Target, the putative EAL-domain protein YkuI from Actinomycetes: MTNRGRADAAGILSEFPRATIVFQPIVDLHEWRVVGFEALARFEDGAPPPLHLDRAGSMGIRAELELLLIEQAIEAMHALPAELSVTFNASGATILRPELAEMLRDLPRQWGLEIYEGATTADLATVRERVTELGGTLLVDDAGAVCADENRITVLRPDVVKIDRALFWQVADDLDAKARLTALLAAARAAGASVLVEGVSDAEQVERARELGSDYAQGYHLGFPAAASQIGEVLADLHRSIGVDAPGL

Starting binder, a 63-residue minibinder: MSKEEKMKEAFKELLKEDPELKKKFEELIEKYGIPSEDEAIDLLIDSGDYSEMVKKVYKKIMK

Backbone model:
Amino acid sequence: MTNRGRADAAGILSEFPRATIVFQPIVDLHEWRVVGFEALARFEDGAPPPLHLDRAGSMGIRAELELLLIEQAIEAMHALPAELSVTFNASGATILRPELAEMLRDLPRQWGLEIYEGATTADLATVRERVTELGGTLLVDDAGAVCADENRITVLRPDVVKIDRALFWQVADDLDAKARLTALLAAARAAGASVLVEGVSDAEQVERARELGSDYAQGYHLGFPAAASQIGEVLADLHRSIGVDAPGL
Amino acid sequence: MSKEEKMKEAFKELLKEDPELKKKFEELIEKYGIPSEDEAIDLLIDSGDYSEMVKKVYKKIMK
């Protein structure tokens, strides 16, 4: 029996709706400049990525769908400013796939992998080692959304901890949310990780993200996700409206 | 009212105002067997999905 994953995945994946890749700016709050983008799938049927990723998981092909989306993102990102990084979403299982290593080996751009909860704890140290071998950055996405587990941050030793939008929005009015955020920030600091806040939707939230000590932010106030062909216009609009810097401006 | 609650209410209001959006939304629920409208709205808003549906909701709130 030979490795049949690529051929079988193409056949199985034909049952999924087509996706395009859009890119959402990531802003450095200290420098007030765009430093990279998160690659996001946008499915034709309007379904959110978790729905299709869960369906793929039920069929035993989650990693194959993720690899397809990452491959599409790598193709699409060529139109982005080369100086700026791109992050991809991946499960731990996908990060360990040799196909991903082949895609990333000689990328002429800084890249990161955003891992979300779903992998067994036993794989986490191996995931950290693999990302180190590949030479990218490791981001822990939404570490507190399912379970606040500071031990995962200790094991993964991520370069960036992402603070979920729901948690970020709740801290103004919810003492439990404040306690969870405080614990995540302490874990990030102990691991030497930077912090990225999601869901920044207005100028007041930019200031709140700064007050929390966040290093990066993303959200609709800092740019909607857009196709790579539209990113130049998005960046120009951000510079004109709120003074965010970017290459070529 | 929290920003999340405002997003969910705006989504429901937009569904009443935009028949094409409502049709796409109902097709999604039916096709994938989502248990309720509230669960579908939660899934769309909470997933971090930046689909045209969520983008329209955000723009409605910022008005």

The site on the target includes strand residues Gln24, Leu40 and Arg42, a loop and helix running from Glu44 to His52, helical Arg165 and Trp169, and loops bearing Ser201, Tyr220 and Phe224. Nothing here is measured in a lab: both structures and outcomes are computed. Each variant mutates the baseline, the best binder so far, and is discarded unless it improves on it.

## Variant 1

Q: If I introduce Lys3Arg/Met7Ala, does predicted binding go down?

A: Yes, it drops. In baseline helix 1, both residues rest against target Trp169, and Lys3 also hydrogen-bonds to target Ser201 and pairs with target Asp202. The variant cannot be placed reliably. Alanine may leave the tryptophan less covered, but either mutation could be responsible.

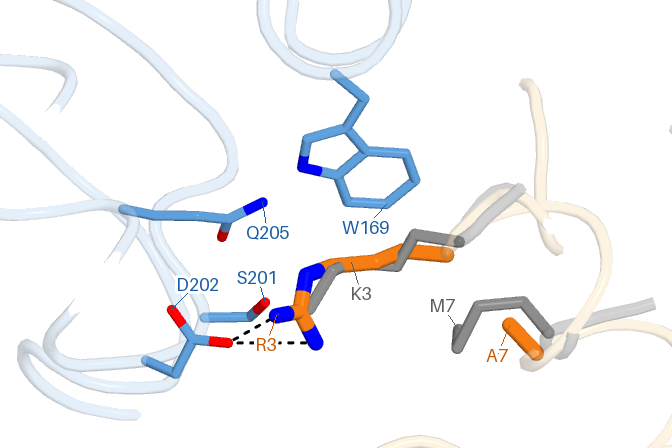
Lys3Arg/Met7Ala beside target Trp169, Ser201 and Asp202, with old side chains gray, new ones orange and target residues blue. Here and below, any dashes link polar atoms that lie close in one sampled model; the discussion ignores those that don't recur across predictions.

## Variant 2

Q: Is Ile45Met/Lys55Leu bad news for binding?

A: No, the prediction is neutral. Binder position 45 hydrogen-bonds to target Arg165 through its backbone, which methionine preserves. Binder Leu55 keeps lysine's contact with target Phe224 and adds target Tyr220, while helix 3 loses some packing. Neither mutation is kept.

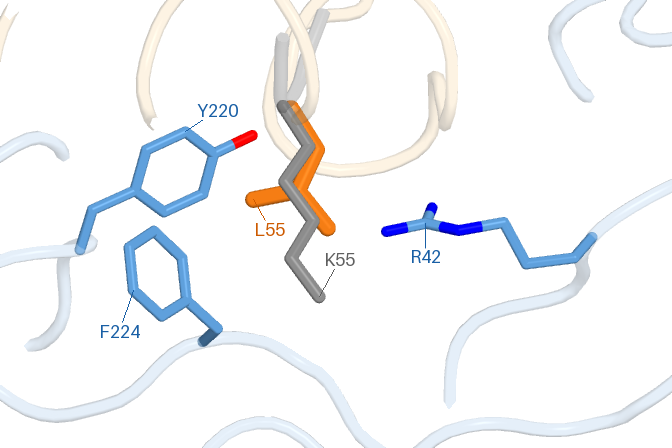
Lys55Leu beside target Arg42, Tyr220 and Phe224.

## Variant 3

Q: Does Ser51Gln weaken binding?

A: Yes, it is predicted to. Binder Ser51, in a loop, only grazes target Arg42 and Gly46, and the variant's position is uncertain. Glutamine may be too large here, though the contacts do not establish that.

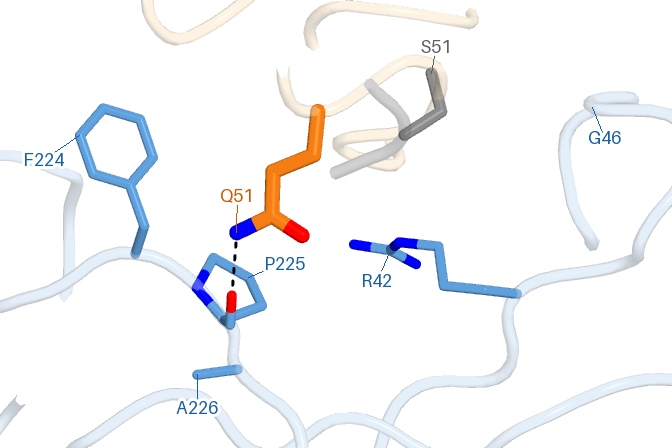
Ser51Gln near target Arg42, Gly46 and Phe224.

## Variant 4

Q: Does Tyr50Phe compromise recognition of the target?

A: Yes, predicted recognition suffers. Binder Tyr50 lies against target Leu40 and Tyr220 and makes a backbone hydrogen bond to target Arg42. No dependable complex emerges with phenylalanine. Since only the hydroxyl is removed, that group probably matters.

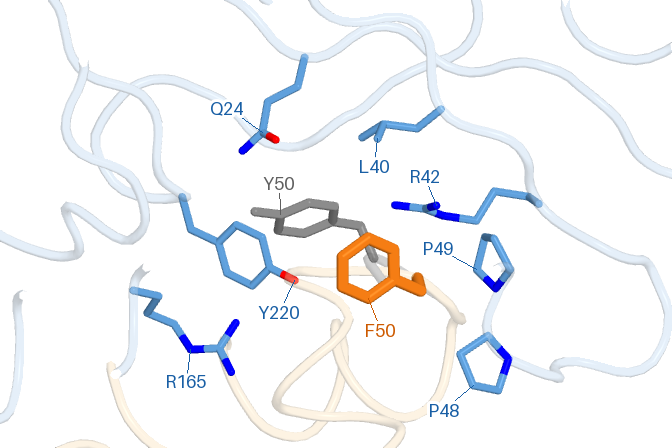
Tyr50Phe among target Leu40, Arg42 and Tyr220.

## Variant 5

Q: Is this binder improved by Lys55Glu?

A: It appears so; predicted binding rises. This helix 4 position keeps its contact with target Phe224 and gains a salt bridge to target Arg42. Offering the arginine a negative charge in place of a positive one plausibly explains the gain. Lys55Glu joins the baseline.

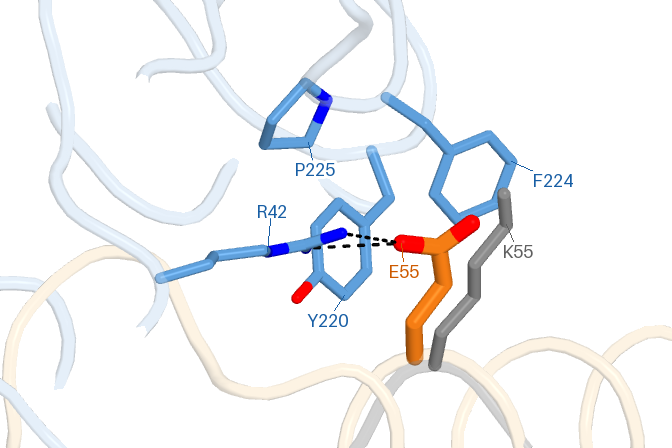
Lys55Glu beside target Arg42, Tyr220 and Phe224.

## Variant 6

Q: What is the expected effect of Met53Thr/Tyr58Trp on binding?

A: It is likely much impaired. Binder Met53 hardly reaches target Gly46, whereas binder Tyr58 sits against target Tyr220 and Phe224 and hydrogen-bonds to the backbone of target Ser201. The variant has no trustworthy placement. Tryptophan's bulk and lack of a hydroxyl are suspects, but neither mutation is tested alone.

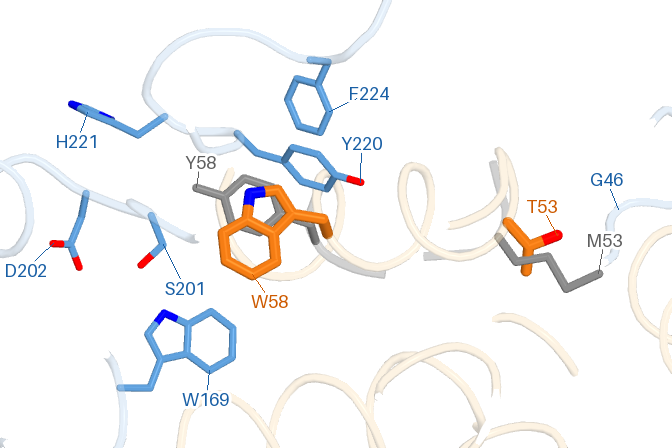
Met53Thr/Tyr58Trp with target Gly46, Ser201, Tyr220 and Phe224.

## Variant 7

Q: If I introduce Tyr32Met/Glu55Ala, does binding go down?

A: Yes, predicted binding drops sharply. Baseline Tyr32 hydrogen-bonds to target Asp45 and contacts target Leu51, His52 and Arg55. The variant gives up both that ring and the carboxylate facing target Arg42. Either loss could matter, and the modelled complex is too uncertain to say more.

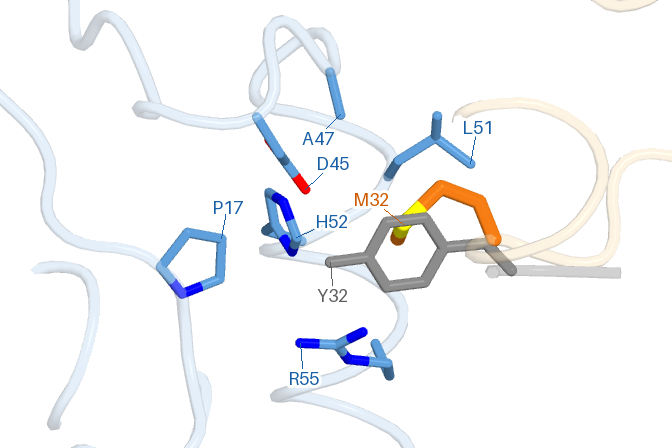
Tyr32Met near target Asp45, Leu51, His52 and Arg55.

## Variant 8

Q: Frankly, is Val54Ala bad news?

A: Yes, modelled binding suffers. Valine and alanine alike only brush target Tyr220, so direct contacts explain little. Binder Glu52 stops leaning on target Arg42, suggesting an indirect effect on how helix 4 sits.

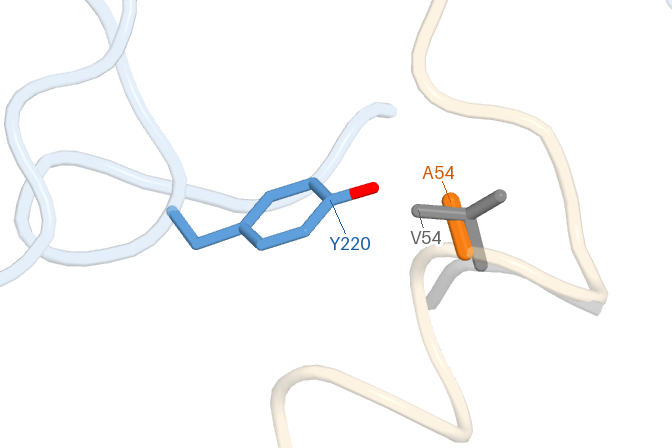
Val54Ala near target Tyr220.

## Variant 9

Q: Does Lys24Ala/Glu55Val weaken binding?

A: Yes, in the prediction it does. Binder position 24 loses contact with target Asp45. Binder Val55 meets target Tyr220 and Phe224 but cannot form the salt bridge to target Arg42. Each mutation removes a complementary charge, so either may contribute.

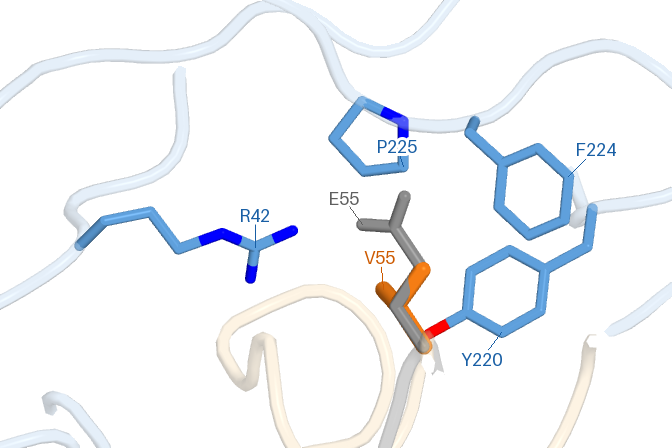
Glu55Val beside target Arg42, Tyr220 and Phe224.

## Variant 10

Q: Does Tyr32Asp/Tyr50Met compromise recognition?

A: Yes, computed recognition is poorer. Binder Asp32 retains only target Leu51 from tyrosine's packing and brings a like charge near target Asp45, presumably repelling it. Binder Met50 trades the backbone hydrogen bond to target Arg42 for contact with target Pro49 and Pro50. Their separate effects are unknown.

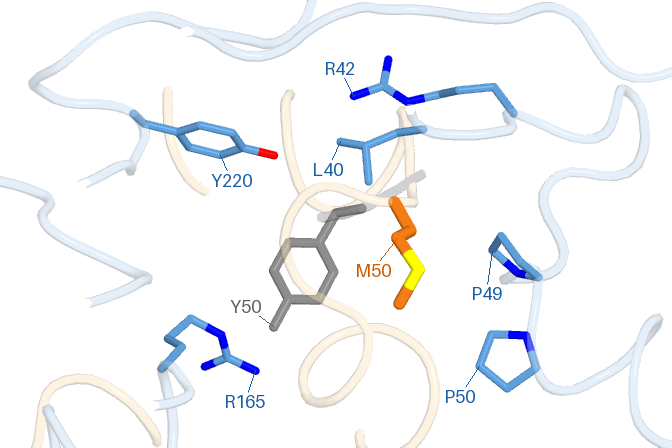
Tyr50Met among target Leu40, Arg42, Pro49 and Pro50.

## Variant 11

Q: Is this binder improved by Ile34Val/Ser47Asp?

A: It appears not; predicted binding worsens greatly. In the baseline, Ile34 skims target Leu51 and Ser47 rests on target Pro48. The variant finds no convincing fit. A charge against nonpolar proline could be costly, though the valine may also contribute.

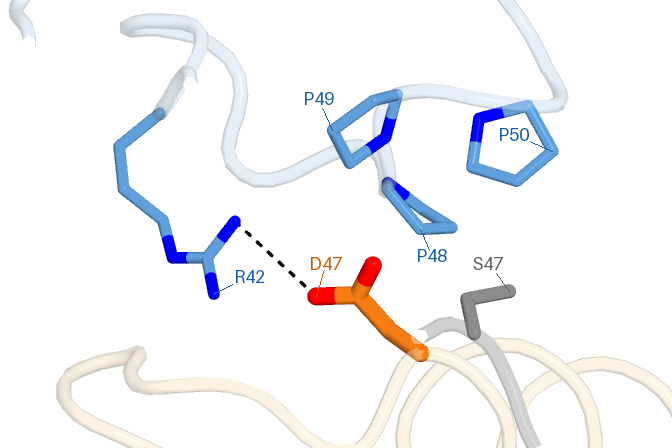
Ser47Asp near target Pro48, Pro49 and Pro50.

## Variant 12

Q: How is Glu55Ile expected to bind relative to the baseline?

A: Binding is likely impaired. Isoleucine keeps target Phe224 and adds target Tyr220, but target Arg42 loses both the salt bridge and its contact with binder Glu52. Extra hydrophobic contact apparently cannot replace the charge pair.

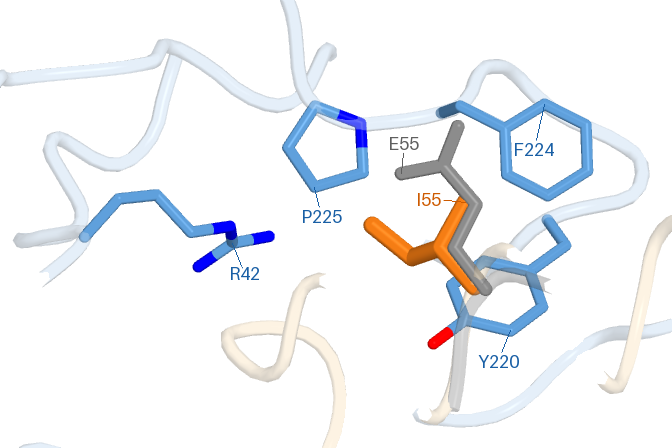
Glu55Ile beside target Arg42, Tyr220 and Phe224.

## Variant 13

Q: If I introduce Tyr50Ile/Glu55Asp, does binding go down?

A: Yes, it is predicted to drop. Binder Ile50 contacts target Leu40, Pro49 and Pro50 but loses the backbone hydrogen bond to target Arg42. Binder Asp55 keeps the salt bridge and hydrogen-bonds to target Tyr220, yet this shorter acid leaves target Phe224. The salt bridge alone seems insufficient, whichever mutation is at fault.

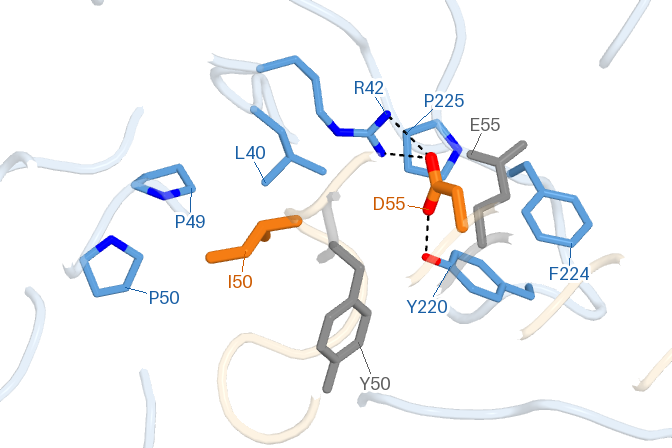
Tyr50Ile/Glu55Asp with target Leu40, Arg42, Tyr220 and Phe224.

## Variant 14

Q: Is Val54Trp/Lys59Phe bad news for binding?

A: Yes, predicted binding suffers badly. Binder position 54 still scarcely meets target Tyr220, and position 59 still lies on target Phe224. Binder Glu52 loses contact with target Arg42, but the contacts do not explain so large a decline.

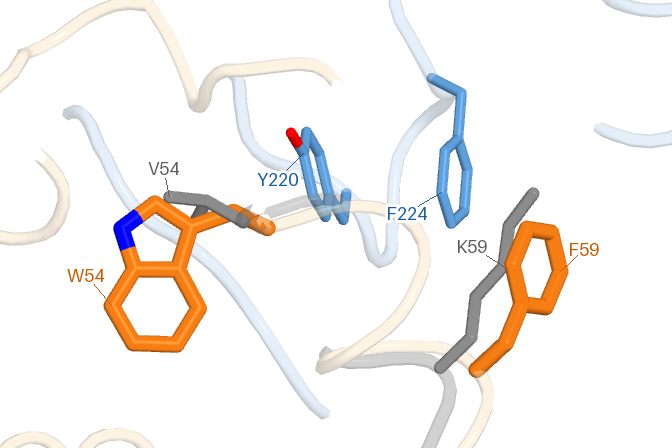
Val54Trp/Lys59Phe near target Tyr220 and Phe224.

## Variant 15

Q: Does Ser51Asp weaken binding?

A: Yes, modelled binding is far weaker. Aspartate, like serine, makes little direct contact. However, target Arg42 loses its salt bridge with binder Glu55 and its contact with binder Glu52, and a new bridge from binder Asp46 to target Arg165 does not compensate. Together with Ser51Gln, this suggests the loop needs a small, uncharged residue here.

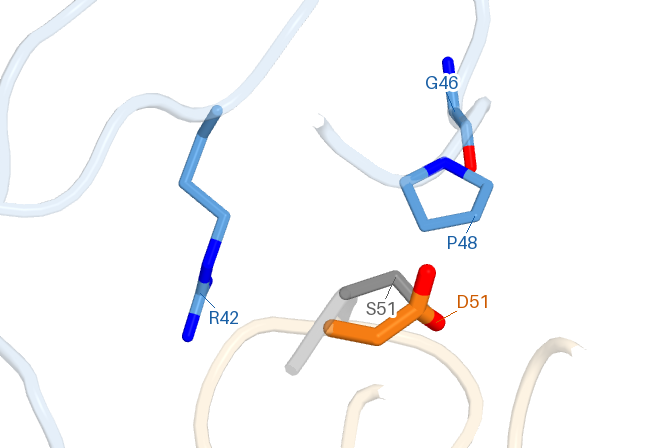
Ser51Asp near target Arg42, Gly46 and Pro48.

## Variant 16

Q: Does Tyr32Phe/Asp49Ser compromise recognition?

A: No, predicted recognition improves greatly. Binder Phe32 gives up tyrosine's contacts with target Asp45 and Arg55, keeps target Leu51 and His52, and adds target Ala47. Where binder Asp49 simply touches target Gln24, serine hydrogen-bonds to it and makes a backbone hydrogen bond to target Arg42.

Salt bridges also appear from binder Glu4 and Asp46 to target Arg165, and from binder Lys31 to target Asp45. A nonpolar ring and a smaller, neutral loop residue may let the whole binder settle better, though the credit cannot be divided. Both mutations are kept.

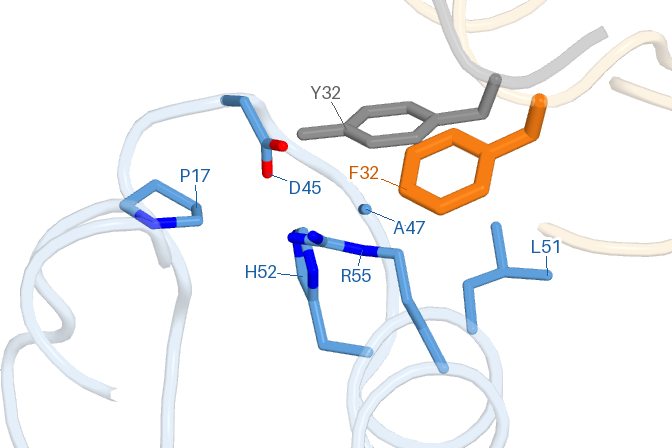
Tyr32Phe among target Asp45, Ala47, Leu51 and His52.

## What the target wants

The best design, Tyr32Phe/Asp49Ser/Lys55Glu, is predicted to bind far better than the start: MSKEEKMKEAFKELLKEDPELKKKFEELIEKFGIPSEDEAIDLLIDSGSYSEMVEKVYKKIMK

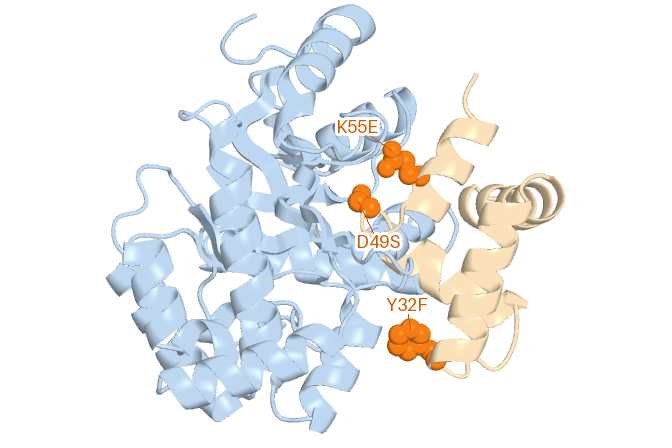
The final complex, target pale blue and binder pale orange, with Tyr32Phe/Asp49Ser/Lys55Glu as orange spheres.

The predictions favor glutamate at binder position 55, where it pairs with target Arg42 while lying against target Tyr220 and Phe224. In the binder's loop, they favor a small serine at 51 and tyrosine at 50, which in the final model hydrogen-bonds to target Asn89. Phenylalanine at binder position 32 and serine at 49 are favored as a pair.

The favored design also keeps binder Lys3 and Met7 on target Trp169, binder Leu43, Leu44 and Ser47 around target Pro48, and binder Tyr58 against target Ser201, Tyr220 and Phe224. Complementary charges face target Asp45 and Arg165. None of these binder positions is tested alone.

In the binder, the predictions argue against replacing Glu55 with a hydrophobic residue, removing the Tyr50 hydroxyl, or changing Ser51 and Val54 merely because they make little contact. More tentatively, since the evidence comes from paired mutations, they disfavor acids beside target Asp45 or Pro48 and bulkier aromatics along the binder's helix 4.